Designing a nanobody against a DUF3263 domain-containing protein from Nocardioides

Target sequence: MPPTHADSGLTDVELDMLEFERAWFKYAGAKETQVHDRFGISSVRYYQQLKALIDRPEAMAADPMLVRRLLRLRERQRLHRSTGSRSSARQDH

Starting nanobody, numbered sequentially along the chain: QVQLVESGGGLVQAGGSLRLSCAASGFTISYSSSYWYRQAPGKEREWVAAIRGFGSSTRYADSVKGRFTISRDNAKNTVYLQMNSLKPEDTAVYYCNVVKYRNLIPADDYWGQGTQVTVSA

The two are predicted to dock like this:
């Protein structure tokens, strides 16, 4: 059986998503290419899953600084859409 | 094609150490979660250690915690299991397992053929 661990209440892939968000910029290639290579998923679907993940209390407990940053980035992007202006800025530091 | 080759098994006295290697080809292991399992004669295969594909986060079964260390060398595309303070109950065939994600689901499940570890009293 592949190991699962309930200490954080997150699966291995969910923990990997948080770690990827923390450190993806340290590696070569566009973020979207890295998402495909690492997770085998389109960037659109990846961000949908990431949005759901960072709303969970388990994600906040696992990495509060990262999750607060990602939530702030999401809110900034929402406000830009509300004003009719769009930013293409990345969702990271 | 993905290929996993374990090595480093052998016969060792209780209290001794061994280092197992799992050399991967056909993909970069830094993108995949890697695991060690073991199977003693007449028993079910059991999980031993895990290292997540991103970063260095590791997990261990209670029976080996503090004695075994999983690690990864990205330059050599190899996962290691350092086994210290070995006990006769650690005697088993040790298997390397690598899981690739597809659509955020563990989809591709690759196994090595195993390496025998025998710990004598």
């Amino acid at each position: 059986m592949p190991p699962t661990h309930a200490d954080s209440g997150l699966t291995d892939v969910e923990l990997d998503m948080l770690e990827f968000e923390r450190a993806w910029f340290k590696y070569a290639g566009a973020k979207e290419t890295q998402v495909h290579d690492r997770f085998g998923i389109s960037s659109v679907r990846y961000y949908q899953q990431l949005k759901a993940l960072i709303d969970r209390p388990e994600a906040m407990a696992a990495d509060p600084m990262l999750v607060r940053r990602l939530l702030r980035l999401r809110e900034r992007q929402r406000l830009h859409r509300s004003t009719g202006s769009r930013s293409s800025a990345r969702q990271d530091h | 094609q993905v290929q996993l080759v374990e090595s480093g098994g052998g016969l060792v006295q209780a209290g001794g150490s061994l280092r197992l290697s799992c050399a991967a080809s056909g993909f970069t292991i830094s993108y995949s979660s890697s695991y060690w399992y073991r199977q003693a004669p007449g028993k079910e295969r059991e999980w031993v250690a895990a290292i997540r594909g991103f970063g260095s986060s590791t997990r261990y079964a209670d029976s080996v915690k503090g004695r075994f260390t999983i690690s990864r060398d990205n330059a050599k595309n190899t996962v290691y299991l350092q086994m210290n303070s070995l006990k006769p109950e650690d005697t088993a065939v040790y298997y390397c397992n690598v899981v690739k994600y597809r659509n955020l689901i563990p989809a591709d499940d690759y196994w090595g053929q195993g390496t025998q570890v025998t710990v004598s009293a």

All structures and effects on binding described here are computed, and none has been measured in an experiment.

Step 1. With the starting nanobody as the reference, what does swapping glycine 55 to glutamate in CDR2 do?

Result: The predicted chance of binding stays about the same, and the swap is not kept. Gly55 only grazes the target's Glu19. The model cannot place the Glu55 variant reliably, so its contacts are unknown and the tie deserves caution.

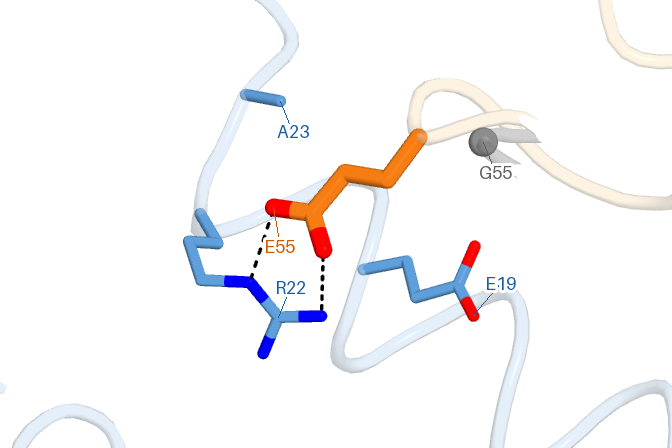
Glycine 55 to glutamate near target Glu19, Arg22 and Ala23, with the old side chain gray, the new one orange and target residues blue. Only one of the repeated predictions is pictured each time, with dashes for its possible hydrogen bonds; the text follows the consensus of the predictions, so the two can differ.

Step 2. What happens on changing phenylalanine 54 to tryptophan, also in CDR2?

Result: Binding is about as likely as before, by the model, so the reference stands. Phe54 rests against the target's Glu19, Phe20, Ala23, Tyr27 and Arg38. Tryptophan covers much the same patch, trading Ala23 for Asp16, which suggests that a larger ring fits but adds little.

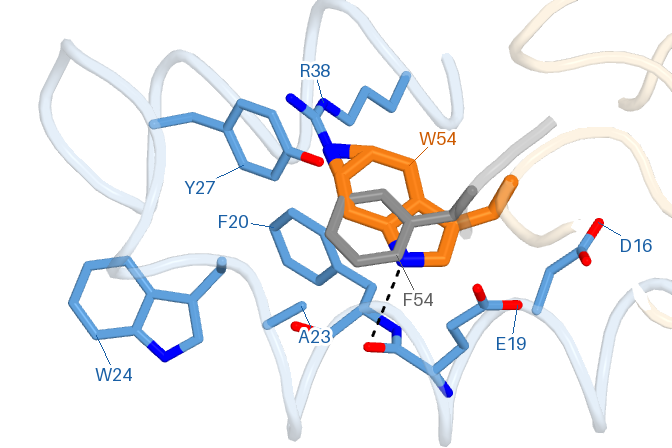
Phenylalanine 54 to tryptophan, with target Asp16, Glu19, Phe20, Ala23, Tyr27 and Arg38.

Step 3. How does the design respond to swapping asparagine 103 to glycine in CDR3?

Result: It is far more likely to bind, by the model, and becomes the reference. Asn103 forms backbone-to-backbone hydrogen bonds with the target's Phe39 and Gly40, and glycine keeps only the link to Phe39.

Nearby, the binder's Tyr101 and Leu104 let go of target Phe39, while Leu104 gains contact with Glu14 and a backbone hydrogen bond to Gln49. In CDR2, the backbone of Phe54 now bonds to target Asp16. Glycine allows backbone angles that most residues resist, so it may let the loop settle better against the target's helices.

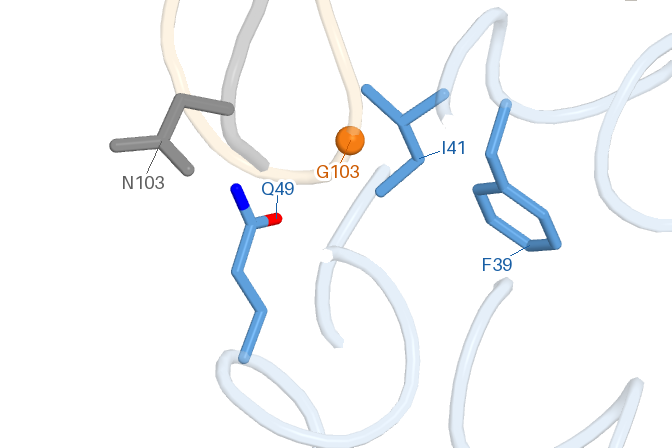
Asparagine 103 to glycine, with the old binder laid onto the new pose beside target Phe39, Ile41 and Gln49.

Step 4. What follows from changing proline 106 to threonine, further along CDR3?

Result: The model finds binding more likely, and this design, which also carries Gly103, is the new reference. Neither residue touches the target consistently, so the effect is probably indirect, perhaps through releasing proline's constraint on the backbone. Elsewhere, the binder's Trp47 gains contact with target Pro2, and its Arg59 hydrogen-bonds to His5. Its Phe54 leaves target Glu19 and Tyr27 and meets Phe39.

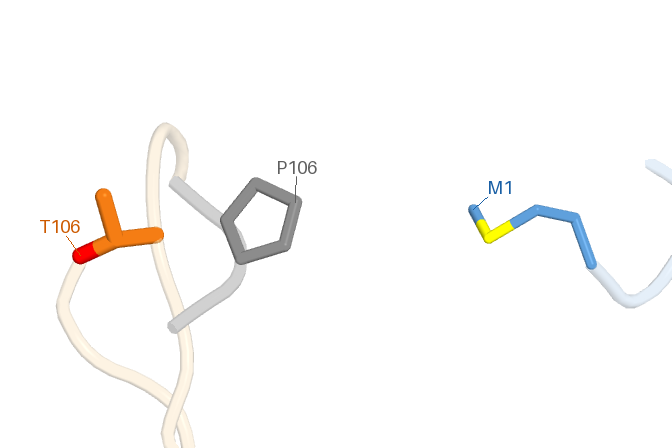
Proline 106 to threonine, with target Met1.

Step 5. What is the effect of swapping tyrosine 35 to asparagine in CDR1?

Result: The variant is less likely to bind, by the model, and is dropped. Tyr35 lies against the target's Pro2 and hydrogen-bonds to Asp12. Asparagine keeps the proline contact but loses the bond, probably because it is too short. The binder's Ser33 bonds to Asp12 instead, apparently without making up the loss.

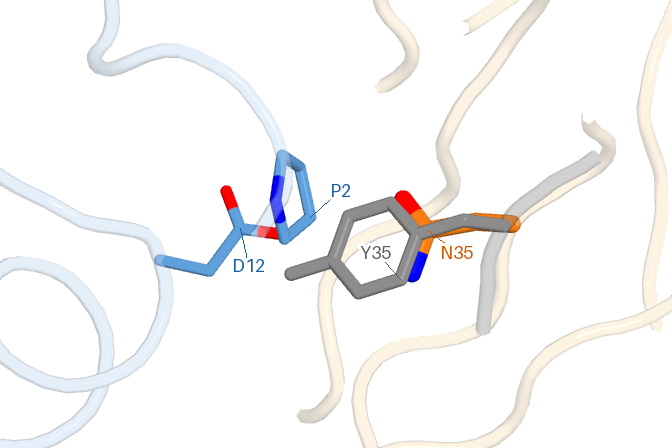
Tyrosine 35 to asparagine, with target Pro2 and Asp12.

Step 6. How does changing serine 33 to lysine in CDR1 turn out?

Result: Predicted binding becomes far less likely, so serine stays. Ser33 only brushes the target's Asp12 and Asp16, whereas lysine presses against Asp12 and forms a salt bridge with it. Meanwhile, the binder's Arg52 and Phe54 pick up target Glu19, and Phe54 loses Phe39 and its hold on Asp16, including the backbone hydrogen bond. The long lysine seems to displace CDR2, costing more than the new charge pair earns.

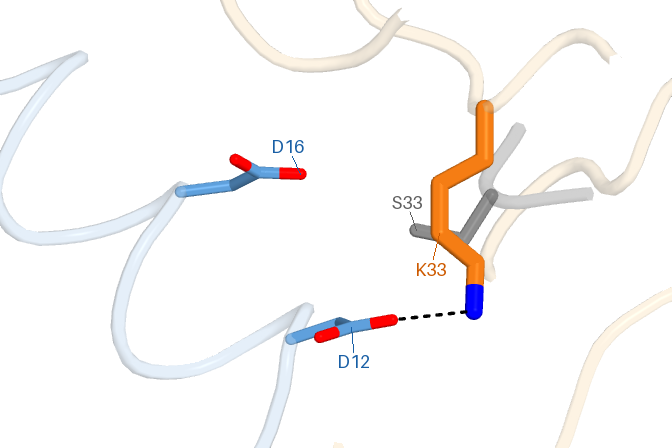
Serine 33 to lysine, with target Asp12 and Asp16.

Step 7. What comes of swapping tyrosine 101 to tryptophan in CDR3?

Result: By the model, the nanobody is less likely to bind, and the reference holds. In the reference, Tyr101 sits against the target's Val13, Asp16 and Phe39 and hydrogen-bonds to Asp16. Tryptophan retains only Val13. It lacks tyrosine's hydroxyl, and its broader ring may fit this space poorly.

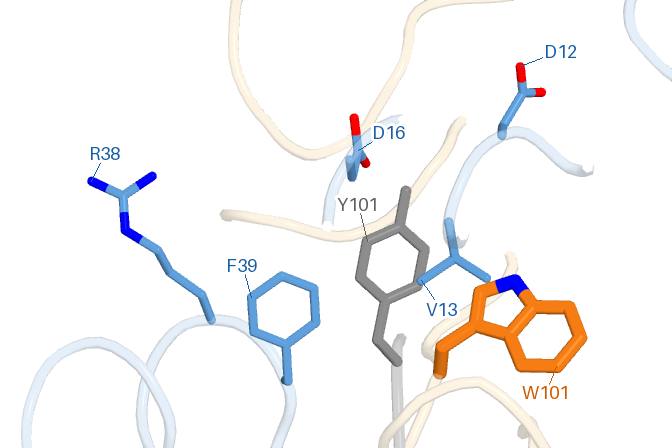
Tyrosine 101 to tryptophan, with target Val13, Asp16 and Phe39.

Step 8. What does changing phenylalanine 54 to proline do in CDR2?

Result: The model rates this variant far less likely to bind, and it is set aside. Phe54 now nestles among the target's Asp16, Phe20, Arg38 and Phe39, with a backbone hydrogen bond to Asp16. Proline touches only Tyr27 and Arg38, and it has no backbone NH to donate.

The binder's neighbouring Gly53 also loses its bond to Asp16, although Arg52 gains salt bridges to target Asp12 and Glu19. Since tryptophan was tolerated earlier, the likely trouble is proline's backbone and short reach.

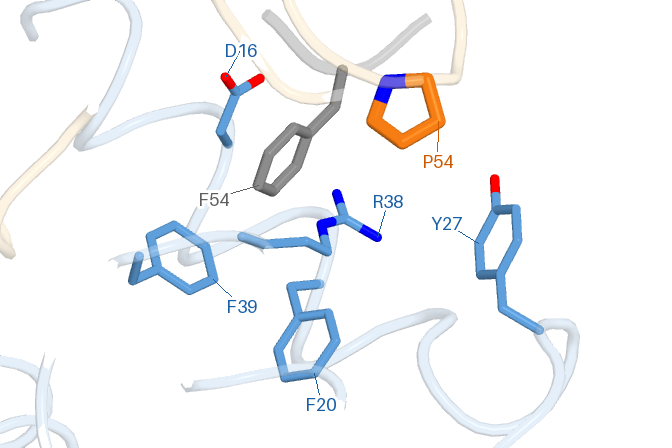
Phenylalanine 54 to proline, with target Asp16, Phe20, Tyr27, Arg38 and Phe39.

Step 9. How does the design fare on swapping leucine 104 to isoleucine in CDR3?

Result: Its modelled likelihood of binding is essentially unchanged, and leucine remains. Both residues lie against the target's Val13, Glu14, Met17, Gln49 and Leu53 and make a backbone hydrogen bond to Gln49. This largely hydrophobic patch between helices appears indifferent to where the side chain branches.

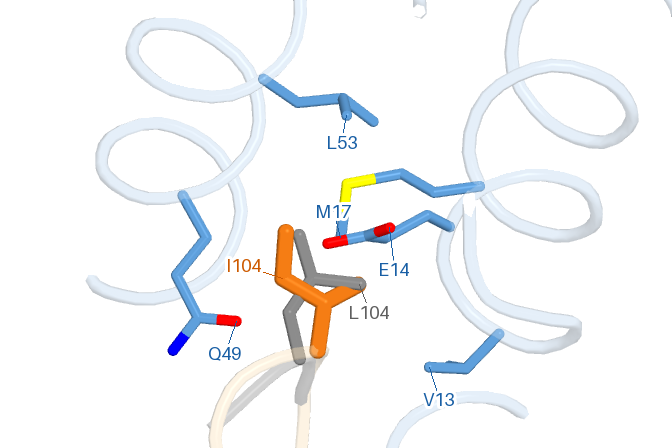
Leucine 104 to isoleucine, with target Val13, Glu14, Met17, Gln49 and Leu53.

Step 10. What happens on changing arginine 52 to tryptophan in CDR2?

Result: The design is far less likely to bind, by the model, and is not carried forward. Arg52 runs along the target's Asp12, Leu15 and Asp16, forming a salt bridge with Asp16. The tryptophan variant has no dependable predicted structure with the target, so its contacts cannot be compared. Replacing a flexible positive side chain with a bulky neutral ring plausibly suits this acidic helix badly.

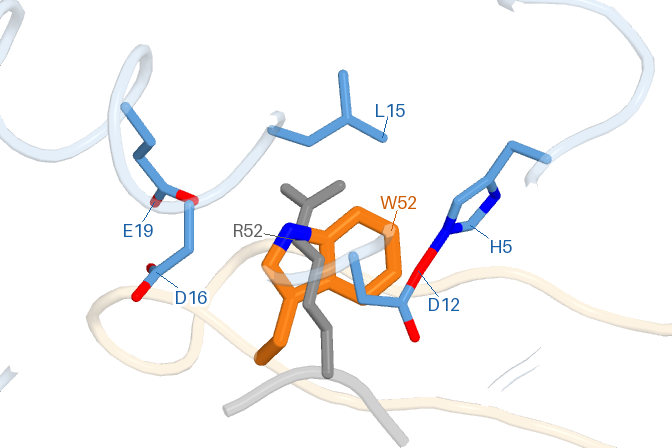
Arginine 52 to tryptophan, with target Asp12, Leu15, Asp16 and Glu19.

Step 11. What follows from swapping tyrosine 31 to asparagine in CDR1?

Result: Binding is predicted to be less likely, so Tyr31 is retained. Both residues touch the target's Asp37 and Arg38, and asparagine even adds a hydrogen bond to Arg38. The binder's Phe54, however, slips from target Phe39 toward Glu19 and Ala23, while its Arg52 pairs with Glu19. The ring's broad surface may be worth more than the added bond.

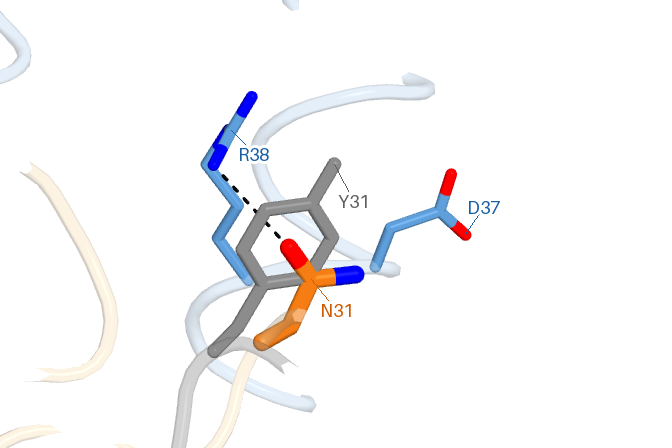
Tyrosine 31 to asparagine, with target Asp37 and Arg38.

Step 12. What is the effect of changing arginine 102 to leucine in CDR3?

Result: The model makes binding less likely, and the reference is unchanged. Either residue only skims the target's Phe39, Gly40 and Ile41, so the local contacts do not explain the drop. Farther off, the binder's Phe54 exchanges target Phe39 for Glu19, Ala23 and Tyr27.

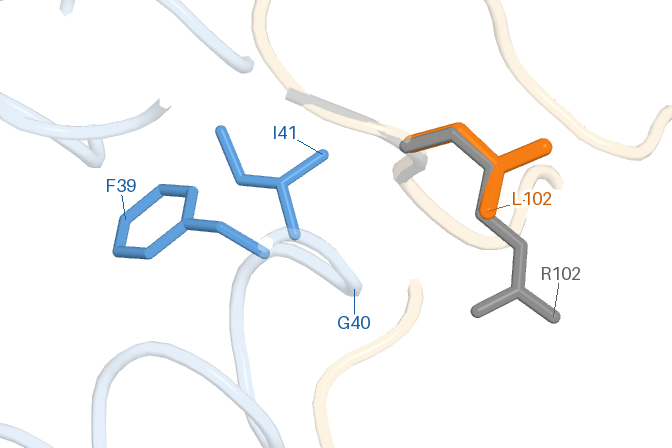
Arginine 102 to leucine, with target Phe39, Gly40 and Ile41.

Step 13. What comes of swapping isoleucine 105 to glutamate in CDR3?

Result: This variant is less likely to bind, by the model, and is discarded. Ile105 leans on the target's Gln49, while glutamate makes only glancing contact with Gln49 and Arg45, without a salt bridge. The binder's Phe54 shifts as in the previous step. A charged group seems a poor substitute for the nonpolar contact.

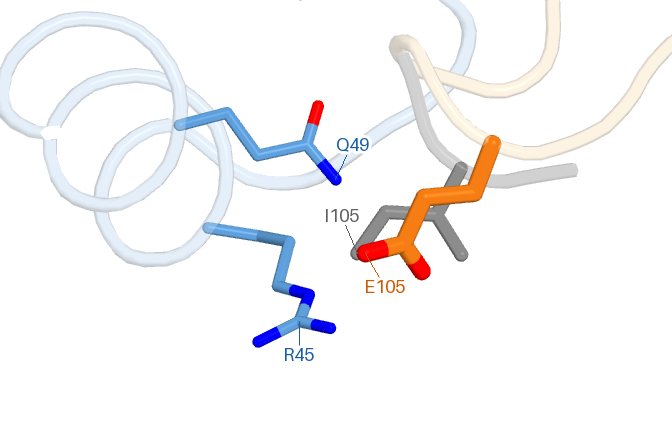
Isoleucine 105 to glutamate, with target Arg45 and Gln49.

Step 14. How does changing arginine 59 to histidine in CDR2 turn out?

Result: In the model, binding is far less likely, so arginine stays. Arg59 hydrogen-bonds to the target's Pro3 backbone and to His5, rests against His5, and forms a salt bridge with Asp12. Histidine merely touches His5, and the binder's Phe54 again drifts off target Phe39. Shorter and mostly uncharged, histidine probably cannot link the target's N-terminal loop to the adjoining helix.

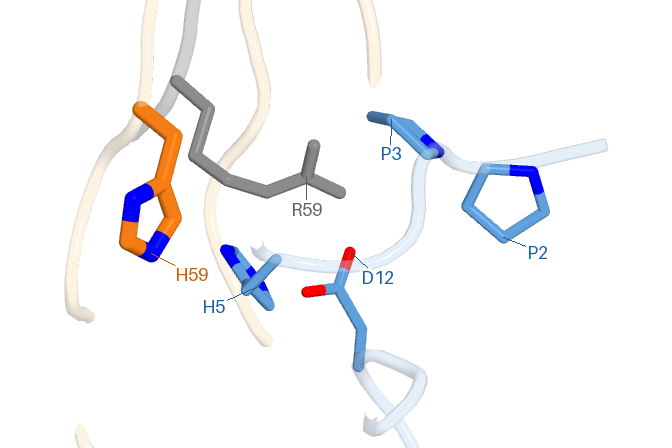
Arginine 59 to histidine, with target Pro3, His5 and Asp12.

Step 15. What does swapping phenylalanine 54 to leucine do in CDR2?

Result: The nanobody is about equally likely to bind, by the model, and phenylalanine remains. Leucine preserves the contacts with the target's Asp16, Phe20, Arg38 and Phe39, along with the backbone hydrogen bond to Asp16. Taken with tryptophan and proline, this suggests that the position needs hydrophobic bulk and a free backbone NH, with an aromatic ring optional.

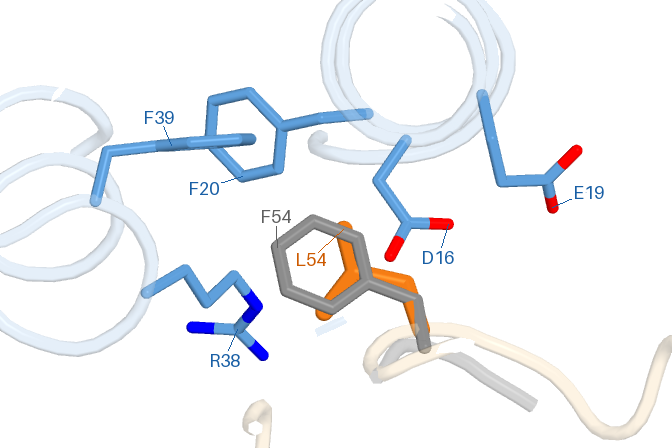
Phenylalanine 54 to leucine, with target Asp16, Phe20, Arg38 and Phe39.

Step 16. What happens on changing leucine 104 to serine in CDR3?

Result: Modelled binding is less likely, and the swap is not kept. Serine retains the backbone hydrogen bond to the target's Gln49 and adds a side-chain bond to it, but gives up leucine's packing against Val13, Glu14, Met17, Gln49 and Leu53. Because isoleucine was tolerated, filling this patch with a nonpolar side chain appears to be what counts.

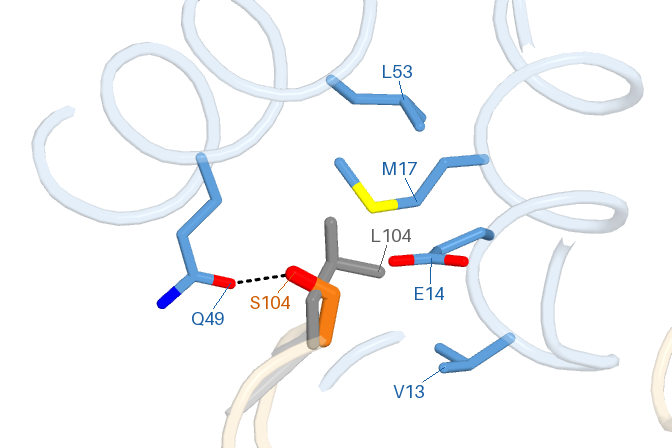
Leucine 104 to serine, with target Val13, Glu14, Met17, Gln49 and Leu53.

The best design overall is the reference from step 4, combining asparagine 103 to glycine with proline 106 to threonine. By the model, it is far more likely to bind than the starting nanobody, and its interface is predicted with confidence.

Final sequence: QVQLVESGGGLVQAGGSLRLSCAASGFTISYSSSYWYRQAPGKEREWVAAIRGFGSSTRYADSVKGRFTISRDNAKNTVYLQMNSLKPEDTAVYYCNVVKYRGLITADDYWGQGTQVTVSA

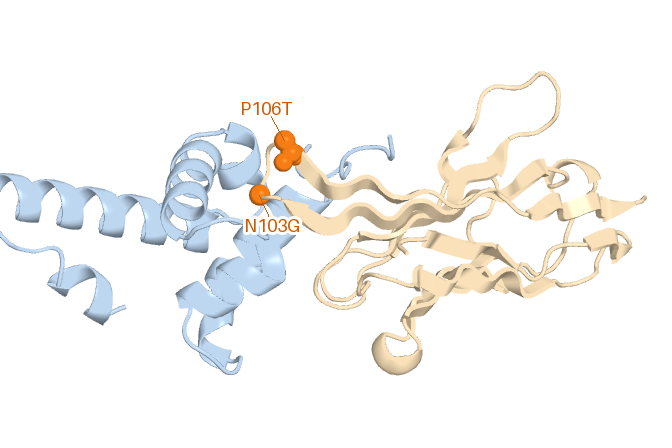
The whole final complex, with the target pale blue, the binder pale orange and the side chains that differ from the start as orange spheres.

Against this target, the predictions favor a binder that meets the acidic Asp12 and Asp16 with arginines at positions 52 and 59, tyrosines at 35 and 101, and backbone hydrogen bonds from 53 and 54. They favor sizeable hydrophobic side chains at binder position 54, against target Phe20, Arg38 and Phe39, and at 104, against Val13, Met17 and Leu53. At the edges, the binder's Tyr31 covers target Asp37 and Arg38, and Ile105 covers Gln49, while the untested framework residues Tyr37 and Trp47 meet the target's N-terminus. In CDR3, glycine at 103 and threonine at 106 are preferred, probably for the loop shape they allow, and arginine does better than leucine at 102.

The predictions weigh against proline at binder position 54, lysine at 33, tryptophan at 52 or 101, histidine at 59 and glutamate at 105. They also disfavor small polar replacements at 31, 35 and 104. A new hydrogen bond or salt bridge does not improve the predicted outcome here when it comes at the expense of existing packing.